# Designing an antibody Fv against an archaeal DsrE family protein

A tyrosine on one of the target's helices gave this site its character, setting an aromatic ring among lysines and small polar residues. The target was a DsrE family protein from a Euryarchaeota archaeon, possibly a single domain of it.

Target sequence: MAKALFLILTGKENAARADLGLISASRSVERKRYDDLKVVFFGASEEYITELSGPALDAFKILYNAGAVDSACIAVAERLGKKEKLESMGIKLLPSGERIAHYVNDGYQVISF

Starting Fv, heavy and light chains: VH: QVQLVQSGAEVKKPGSSVKVSCKASGGSTGSNIVSWVRQAPGQGLEWMGWIMEVWELANYAQKFQGRVIITADESSNTAYMELNSLKSEDTAVYYCAKDIYYTEEDDEDVHEIYGPIWGQGTMVTVSS VL: DIVLTQTPLSLPVSLGDQASISCRSSQSILPLYGDLDFHWYLQKPGQSPKLLIYKISNRASGVPDRFSGSGSGTDFTLKISRVEAEDLGVYFCSQELQSNITTFGAGTKLELK

Folding the sequences together gives this model.
């Protein structure tokens, strides 16, 4: 089976898409659809995940508990003023360009939302 | 300076339950993840699970699934580990550990600061 | 899943000796970019464990530079260039499997001959 990188870019400006990214990733983990699944938050999603509720929050908790949440972008988190909040949620802050390259070079298929 | 203070030693009968507390004091920890680890006399360390306090989201080692409940009370900065159906082999020192994780950026580098701190341990004796 | 095997289980030394402790993983653990959580702890008699080395080779705050960590794949090593009395105790390696499950080695007791 393939390895998947779910790259979640959108936030409140397109919450329906961000929610679909979270929910489909969580379902894929529960159903074991991939040999590995990782999630990188890069962009408006980094603020959005600090404000989740309902099914999107449930999906995030499934992903986090499964060890699927890789990181959010440190530069974007700083620009949004969300660095401390994301760290308090246990989310690693790393350079997303390098994390994406890491997974692509390791054969992960990128699915963006 | 952050410190973790655990509840006192307990002596329990087989089949009973124990609930150990872990209170954080003395400043910000940066992270809301509390882990529980035990150590039987003369033995190594055995991970039991963790909780992310903000969400009360817990994950348990498979060995303890169904017997352990990890909870937190954010308002009192206290985490709890409850172990049910105690057996003599559950005699151990039980530790909490709180992850201290944050990043610093200087110039063009990102530096991760990682340093879990541990509580003093709680001896639980299960007499057979 | 992952088993960490430490060798030796007991390491008698004289003060001033070099010491080397090995930790072997049952599965290859390749650090592709800064996210392998492989750590070393020291537990002194009657005390809780303390972080010594994190992410393979980084010394924790206040740890002297006589301690060094190295390794990749399945083989990890902690070295002490000159053992001092405060270094006696039990050394544990650990790792997190995919940021979810923590595994510890059985420990290496560093003790005086």
């Amino acid at each position: 089976m393939a390895k998947a990188l779910f790259l979640i870019l959108t936030g409140k400006e397109n919450a329906a898409r961000a929610d679909l990214g979270l929910i489909s990733a969580s379902r894929s983990v529960e159903r074991k659809r991939y040999d590995d699944l990782k999630v990188v938050f890069f962009g408006a999603s980094e603020e959005y995940i600090t404000e989740l509720s309902g099914p999107a929050l449930d999906a995030f908790k499934i992903l986090y508990n499964a060890g699927a949440v890789d990181s959010a972008c440190i530069a974007v988190a700083e620009r949004l003023g969300k660095k401390e909040k994301l760290e308090s949620m246990g989310i690693k802050l790393l350079p997303s360009g390098e994390r994406i390259a890491h997974y692509v070079n390791d054969g992960y298929q990128v699915i963006s939302f | 300076q952050v410190q973790l203070v655990q509840s006192g030693a307990e002596v329990k009968k087989p089949g009973s339950s124990v609930k150990v507390s872990c209170k954080a004091s003395g400043g910000s920890t940066g992270s809301n993840i509390v882990s529980w680890v035990r150590q039987a006399p003369g033995q190594g360390l055995e991970w039991m699970g963790w909780i992310m306090e903000v969400w009360e989201l817990a994950n348990y080692a498979q060995k303890f699934q169904g017997r352990v409940i990890i909870t937190a009370d954010e308002s009192s900065n206290t985490a709890y580990m409850e172990l049910n159906s105690l057996k003599s082999e559950d005699t151990a020192v039980y530790y909490c550990a709180k992850d201290i994780y944050y990043t610093e950026e200087d110039d063009e580098d990102v530096h991760e600061i990682y340093g879990p701190i541990w509580g003093q341990g709680t001896m639980v004796t299960v007499s057979s | 899943d992952i088993v960490l095997t430490q060798t030796p289980l007991s390491l008698p030394v004289s003060l001033g000796d070099q010491a080397s402790i090995s930790c072997r993983s049952s599965q290859s653990i390749l650090p592709l970019y800064g996210d392998l959580d492989f750590h070393w702890y020291l537990q002194k008699p009657g005390q809780s464990p303390k972080l010594l080395i994190y992410k393979i080779s980084n010394r924790a705050s206040g740890v002297p530079d006589r301690f060094s960590g190295s390794g990749s794949g399945t083989d990890f090593t902690l070295k002490i260039s000159r053992v001092e009395a405060e270094d006696l105790g039990v050394y544990f390696c650990s790792q997190e499997l995919q940021s979810n499950i923590t595994t510890f080695g059985a420990g290496t007791k560093l003790e005086l001959k």

Numbering runs sequentially along each chain and follows no antibody scheme. All structures were computed rather than measured, and each effect came from comparing predicted interfaces. Every variant was built on the template, meaning the best design up to that point.

## The CDR-H3 loop

The first edit was heavy T103I. The starting Fv had no reliable placement on the target, so the threonine had no known partners. The predicted result was a regression from the template. The isoleucine variant could not be placed either, leaving no contacts to explain the loss.

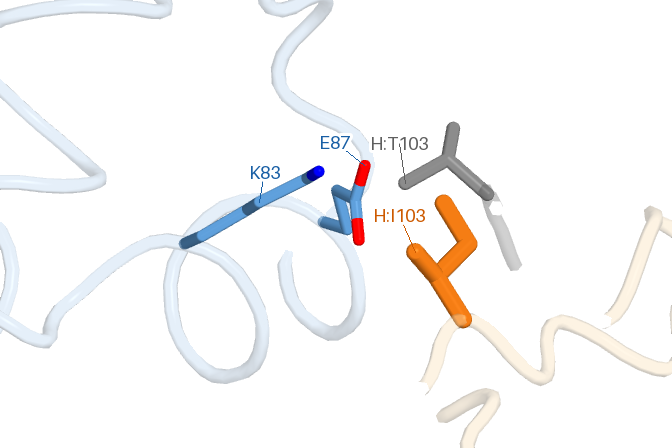
Heavy T103I near target K83 and E87, with the old side chain gray, the new one orange and target residues blue, as in all close-ups. The close-ups each come from a single predicted structure, whose polar contacts are dashed; the text follows the consensus of the predictions, so the two can differ.

Heavy Y101Q replaced an aromatic residue, also without known partners, with a flexible amide. Owing to this edit, the modelled complex weakened. Its pose remained uncertain, so the cause was unclear, and the tyrosine stayed.

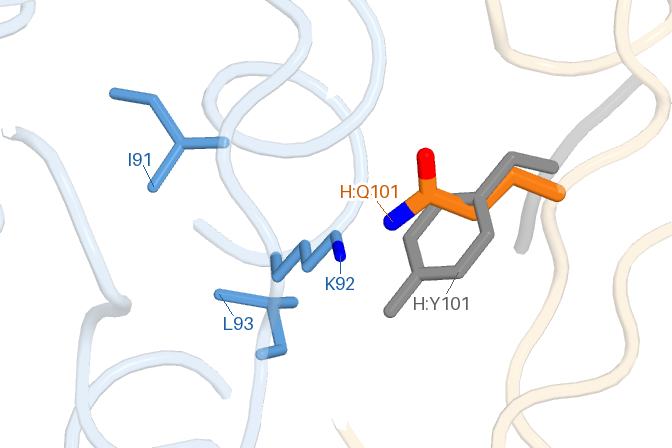
Heavy Y101Q with target I91, K92 and L93.

Heavy E105R reversed the charge of another residue whose contacts were unknown. This variant was expected to bind more tightly than the template, and it took over that role. The Fv now had a credible pose, in which the arginine lay against target I74 and A75 and formed a salt bridge with target E78. Arginine probably suited the spot because its aliphatic stem could cover nonpolar surface while its tip reached an acid that would repel glutamate.

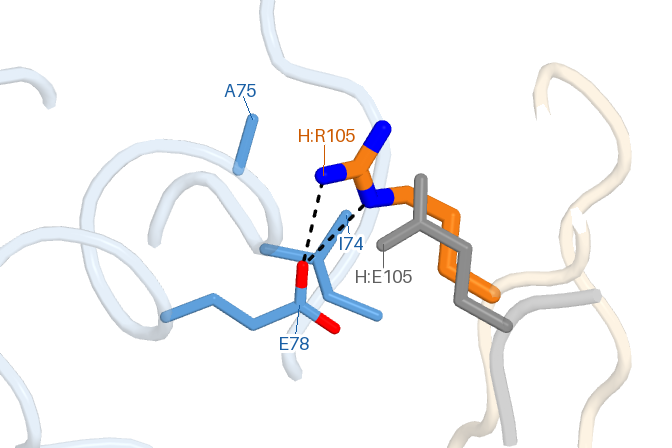
Heavy E105R with target I74, A75 and E78.

## CDR-H2 and CDR-H3 along the target's helices

Heavy V54N changed a CDR-H2 valine that only grazed target S88 and M89. With this edit engineered in, the target was predicted to find the Fv a far looser partner. The pose became uncertain again. Such light contact hardly explained so large a loss, though valine may have helped shape the loop. It was retained.

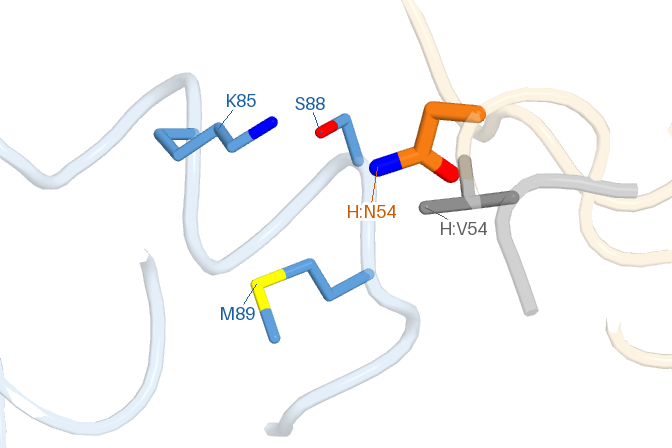
Heavy V54N with target K85, S88 and M89.

The next variant combined heavy W55I, heavy T103S and light S99R. The tryptophan had rested on target L57, F60, K61 and M89, with its backbone hydrogen-bonded to K61. The threonine had touched target I74 and hydrogen-bonded to the target L93 backbone, while its own backbone bonded to target K83 and E87. The serine had brushed target N65, A66 and G67.

The combination was a predicted improvement, and all three edits entered the template. Heavy I55 kept the tryptophan's contacts except M89. Heavy S103 kept the hydrogen bonds and packed on L93 instead of I74, while light R99 found no stable partner. Elsewhere, heavy V110 settled on target I74, light N100 bonded to the target Y64 backbone, and heavy N59 lost a bond to target N65. The smaller heavy-chain residues may have let the loops seat better, but no single edit could be credited.

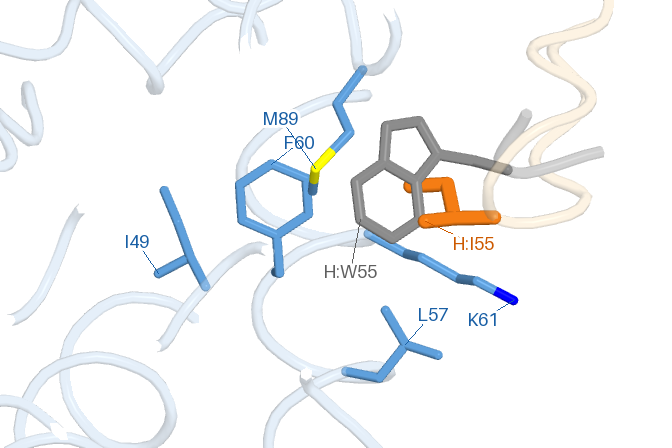
Heavy W55I with target I49, L57, F60, K61 and M89.

Heavy E104P altered a CDR-H3 glutamate that just reached target I74. Owing to the proline, the computed complex weakened sharply, and the edit was dropped. No dependable pose survived. Proline restricts the backbone and lacks an amide hydrogen, so it may have disturbed the stretch between the hydrogen bonds of heavy S103 and the salt bridge of heavy R105.

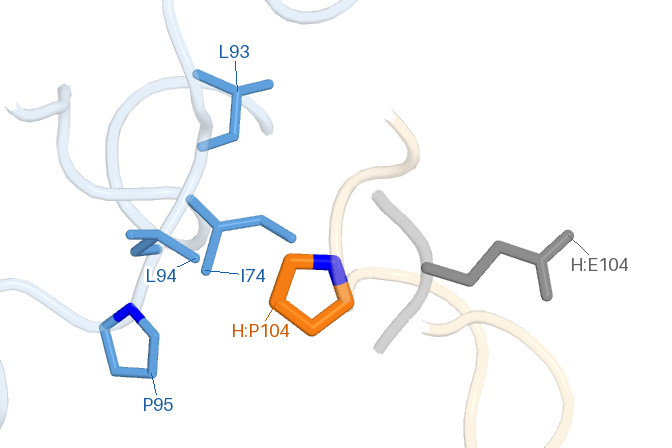
Heavy E104P with target I74, L93, L94 and P95.

Heavy L57N was paired with light L32S. The heavy-chain leucine had lain against target K61, Y64 and N65, and the light-chain leucine against target H102. This variant was expected to bind more tightly than the template, and both edits were carried forward. Heavy N57 still packed on K61 and now hydrogen-bonded to N65, whereas light S32 made no lasting contact. An amide plausibly matched this polar part of the helix better than leucine, although the edits were never tested separately.

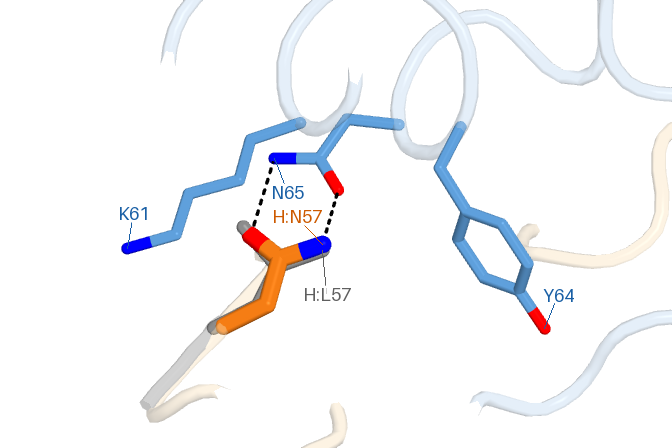
Heavy L57N with target K61, Y64 and N65.

Heavy R105D replaced the arginine that covered target I74, A75 and E78 and paired with the E78 carboxylate. Given this edit, the target was predicted to find the Fv a much looser partner. The pose became unreliable, as it had been with glutamate here. Both acids probably clashed in charge with E78, and the arginine stayed.

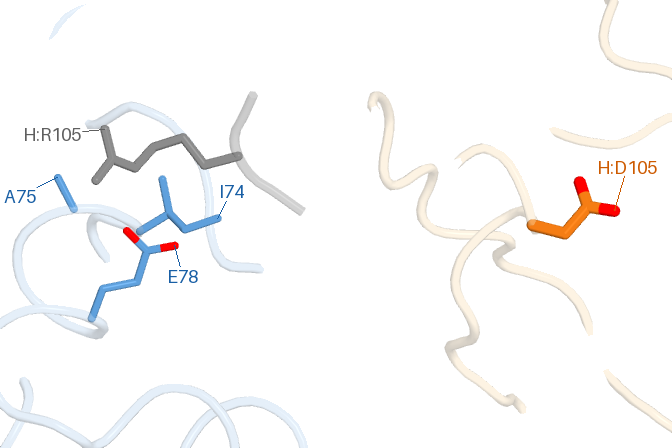
Heavy R105D, overlaid on the earlier pose, with target I74, A75 and E78.

Heavy M52W, E56D and A58Q were made together in CDR-H2. The methionine had packed against target Y64 and M89, while the glutamate skimmed target K61 and the alanine skimmed target N65. The prediction was a large regression, so none was kept. The tryptophan retained both partners and added target F60, the other two residues remained marginal, and the light S32 backbone gained a bond to target R99. These contacts did not explain the loss. Added bulk may have strained the loop, but the responsible edit was not isolated.

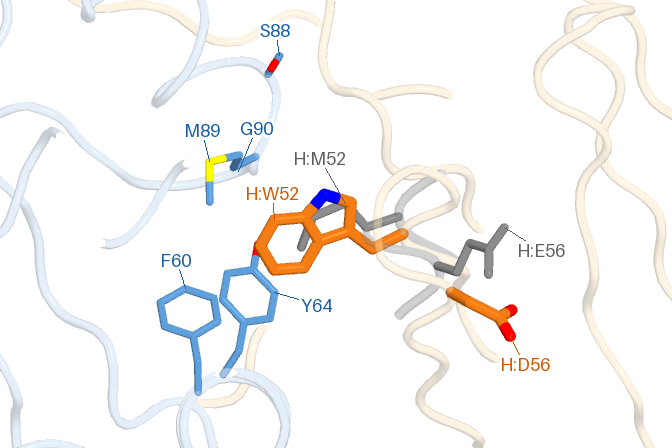
Heavy M52W and E56D with target F60, Y64, S88, M89 and G90.

## The light-chain loops and the surroundings of target Y64

Light D35K reversed the charge of a CDR-L1 residue with no persistent target contact. Owing to this edit, the modelled complex weakened, and the template stood. The lysine found no partner either, and light Y33 lost its hydrogen bond to target E98. Any effect was probably indirect, through loop shape or local charge.

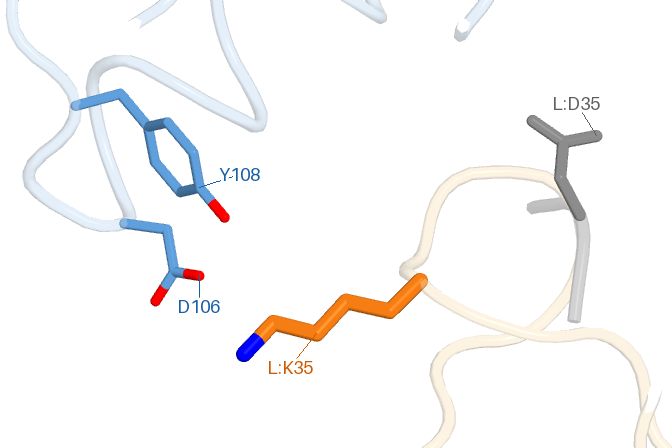
Light D35K with target D106 and Y108.

Heavy I33M changed a CDR-H1 isoleucine that lay just within reach of target Y64 and G90. The variant was expected to bind more tightly than the template and replaced it. The methionine packed against Y64, probably because its longer, unbranched side chain could fit along the ring. Heavy E112 also gained a salt bridge to target K92, and the light R99 backbone bonded to Y64. The bond from light Y33 to target E98 disappeared here too, suggesting that it was dispensable.

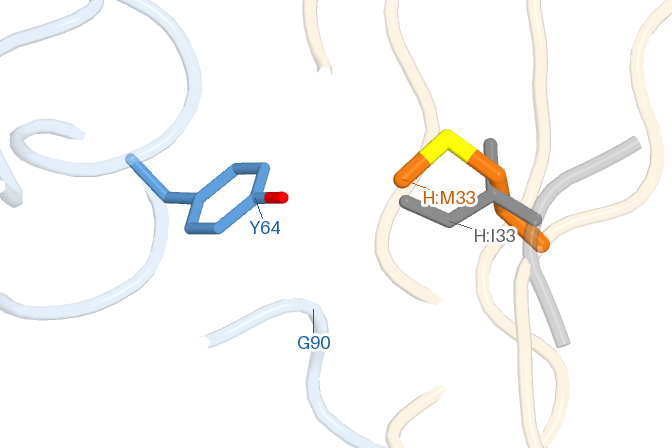
Heavy I33M with target Y64 and G90.

Heavy M33A, V54S and E56D shortened or trimmed side chains around the same area. The methionine had rested on target Y64, the valine had grazed target K85, S88 and M89, and the glutamate had grazed target K61. With these edits built in, the target was predicted to find the Fv a far looser partner, and they were discarded.

Heavy A33 had no stable contact, heavy S54 brushed only K85 and S88, and the heavy D56 backbone bonded to K61. Heavy M52 came off Y64, heavy I55 came off target L57, and heavy A58 lost its backbone bond to target N65. Light Q98 gained contacts with Y64 and the target V69 backbone. Losing both methionines from the ring was a plausible cause, though the other edits could have contributed.

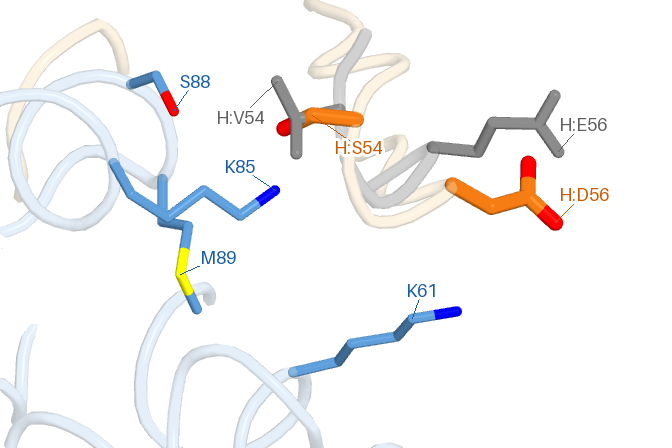
Heavy V54S and E56D with target K61, K85, S88 and M89.

Heavy M52I was combined with light L30D and light R99Y. The methionine had covered target Y64, M89 and G90, and the leucine had no regular partner. The arginine had packed on target G90 and K92, bonding to the G90 backbone and, through its own backbone, to Y64.

The predicted outcome was a steep regression, and the template was unchanged. Heavy I52 kept Y64 and M89, light D30 made no steady contact, and light Y99 kept only the K92 packing. Heavy M33 shifted from Y64 to G90, heavy A58 lost its bond to target N65, and light Y33 left target L94. New contacts from heavy V54 to M89 and from light S32 to target H102 did not compensate. The loosened hold around Y64 may have mattered, but the blame could not be divided.

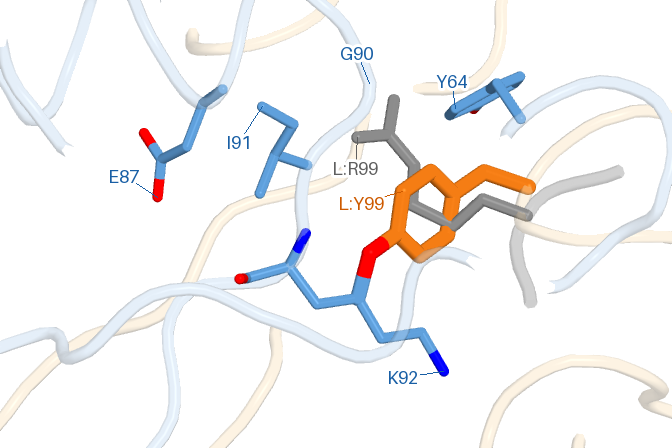
Light R99Y with target Y64, E87, G90, I91 and K92.

Light A60V enlarged a CDR-L2 residue that had no consistent contact with the target. Owing to this edit, the computed complex weakened greatly, and the alanine stayed. The valine made no steady contact either, so the interface offered no explanation.

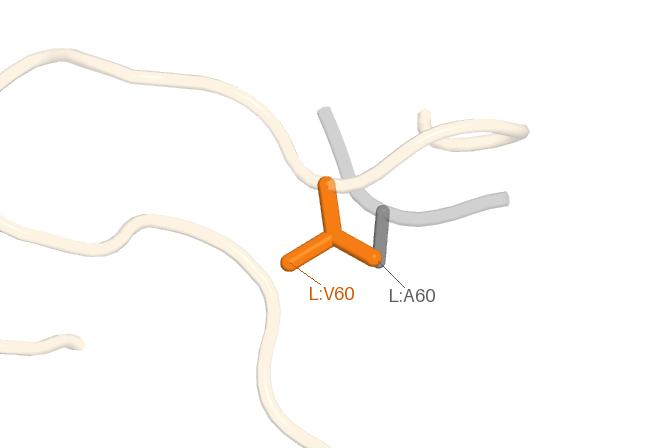
Light A60V, with no target residue near enough to be drawn.

Heavy M52Q, heavy Y101S and light R99Q were tested together. The methionine had packed on target Y64, M89 and G90, the tyrosine on target K92, and the arginine had linked Y64, G90 and K92. This variant was expected to bind far less tightly than the template and was set aside.

Heavy Q52 stayed on Y64 and bonded to the M89 backbone, heavy S101 lost contact, and light Q99 moved to target A66. Heavy A58, heavy N59 and light N100 all lost contacts with target N65. Stripping the packing from K92 while releasing N65 probably hurt, although no edit was isolated.

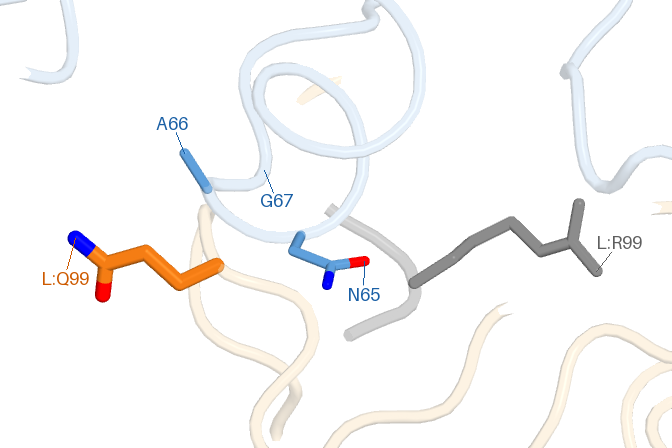
Light R99Q with target N65, A66 and G67.

## The assembled interface

The best design was the template established by heavy I33M. It also carried heavy W55I, L57N, T103S and E105R, with light L32S and S99R. Its predicted interface was confidently placed and far better than that of the starting Fv.

Final sequences: VH: QVQLVQSGAEVKKPGSSVKVSCKASGGSTGSNMVSWVRQAPGQGLEWMGWIMEVIENANYAQKFQGRVIITADESSNTAYMELNSLKSEDTAVYYCAKDIYYSERDDEDVHEIYGPIWGQGTMVTVSS VL: DIVLTQTPLSLPVSLGDQASISCRSSQSILPSYGDLDFHWYLQKPGQSPKLLIYKISNRASGVPDRFSGSGSGTDFTLKISRVEAEDLGVYFCSQELQRNITTFGAGTKLELK

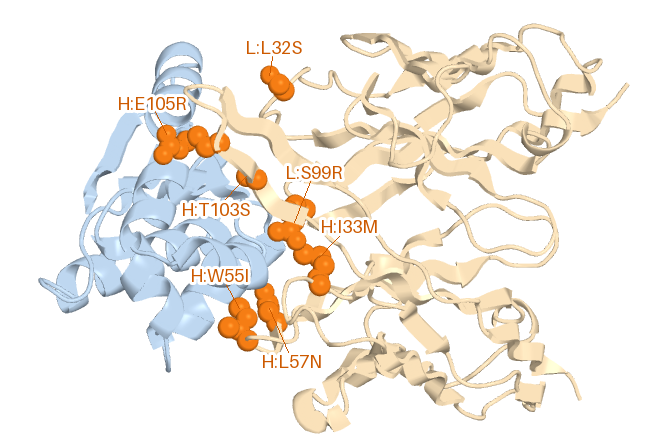
The whole final complex, with the target pale blue, the binder pale orange and side chains that differ from the start shown as orange spheres.

## What the target wanted from a binder

The predictions favored nonpolar cover for target Y64, supplied by heavy M33, W50 and M52, with heavy I55 on neighboring target L57 and F60. Methionine at heavy 33 and arginine at heavy 105 had the clearest support, since each helped as a lone edit. The arginine provided a long, positive side chain that crossed target I74 and A75 to reach E78.

The polar parts of the site took hydrogen-bonding partners. Heavy N57, the heavy A58 backbone and light N100 engaged target N65, while the small hydroxyl residue heavy S103 met the target L93 backbone. Target K92 was held by the acids heavy E112 and light D37, with packing from heavy Y101 and light R99. Heavy V110 and light Y33 covered the nonpolar surface around target P95. Several of these positions were never varied, so their roles rested on the modelled contacts alone.

The predictions disfavored acids at heavy 105, proline at heavy 104 and asparagine at heavy 54. Heavy T103I and Y101Q also lost, though before any pose was established. Every variant that replaced heavy M52 or light R99 fared much worse, always alongside other edits. Light D35K and A60V showed that even positions without steady target contact could be costly to change.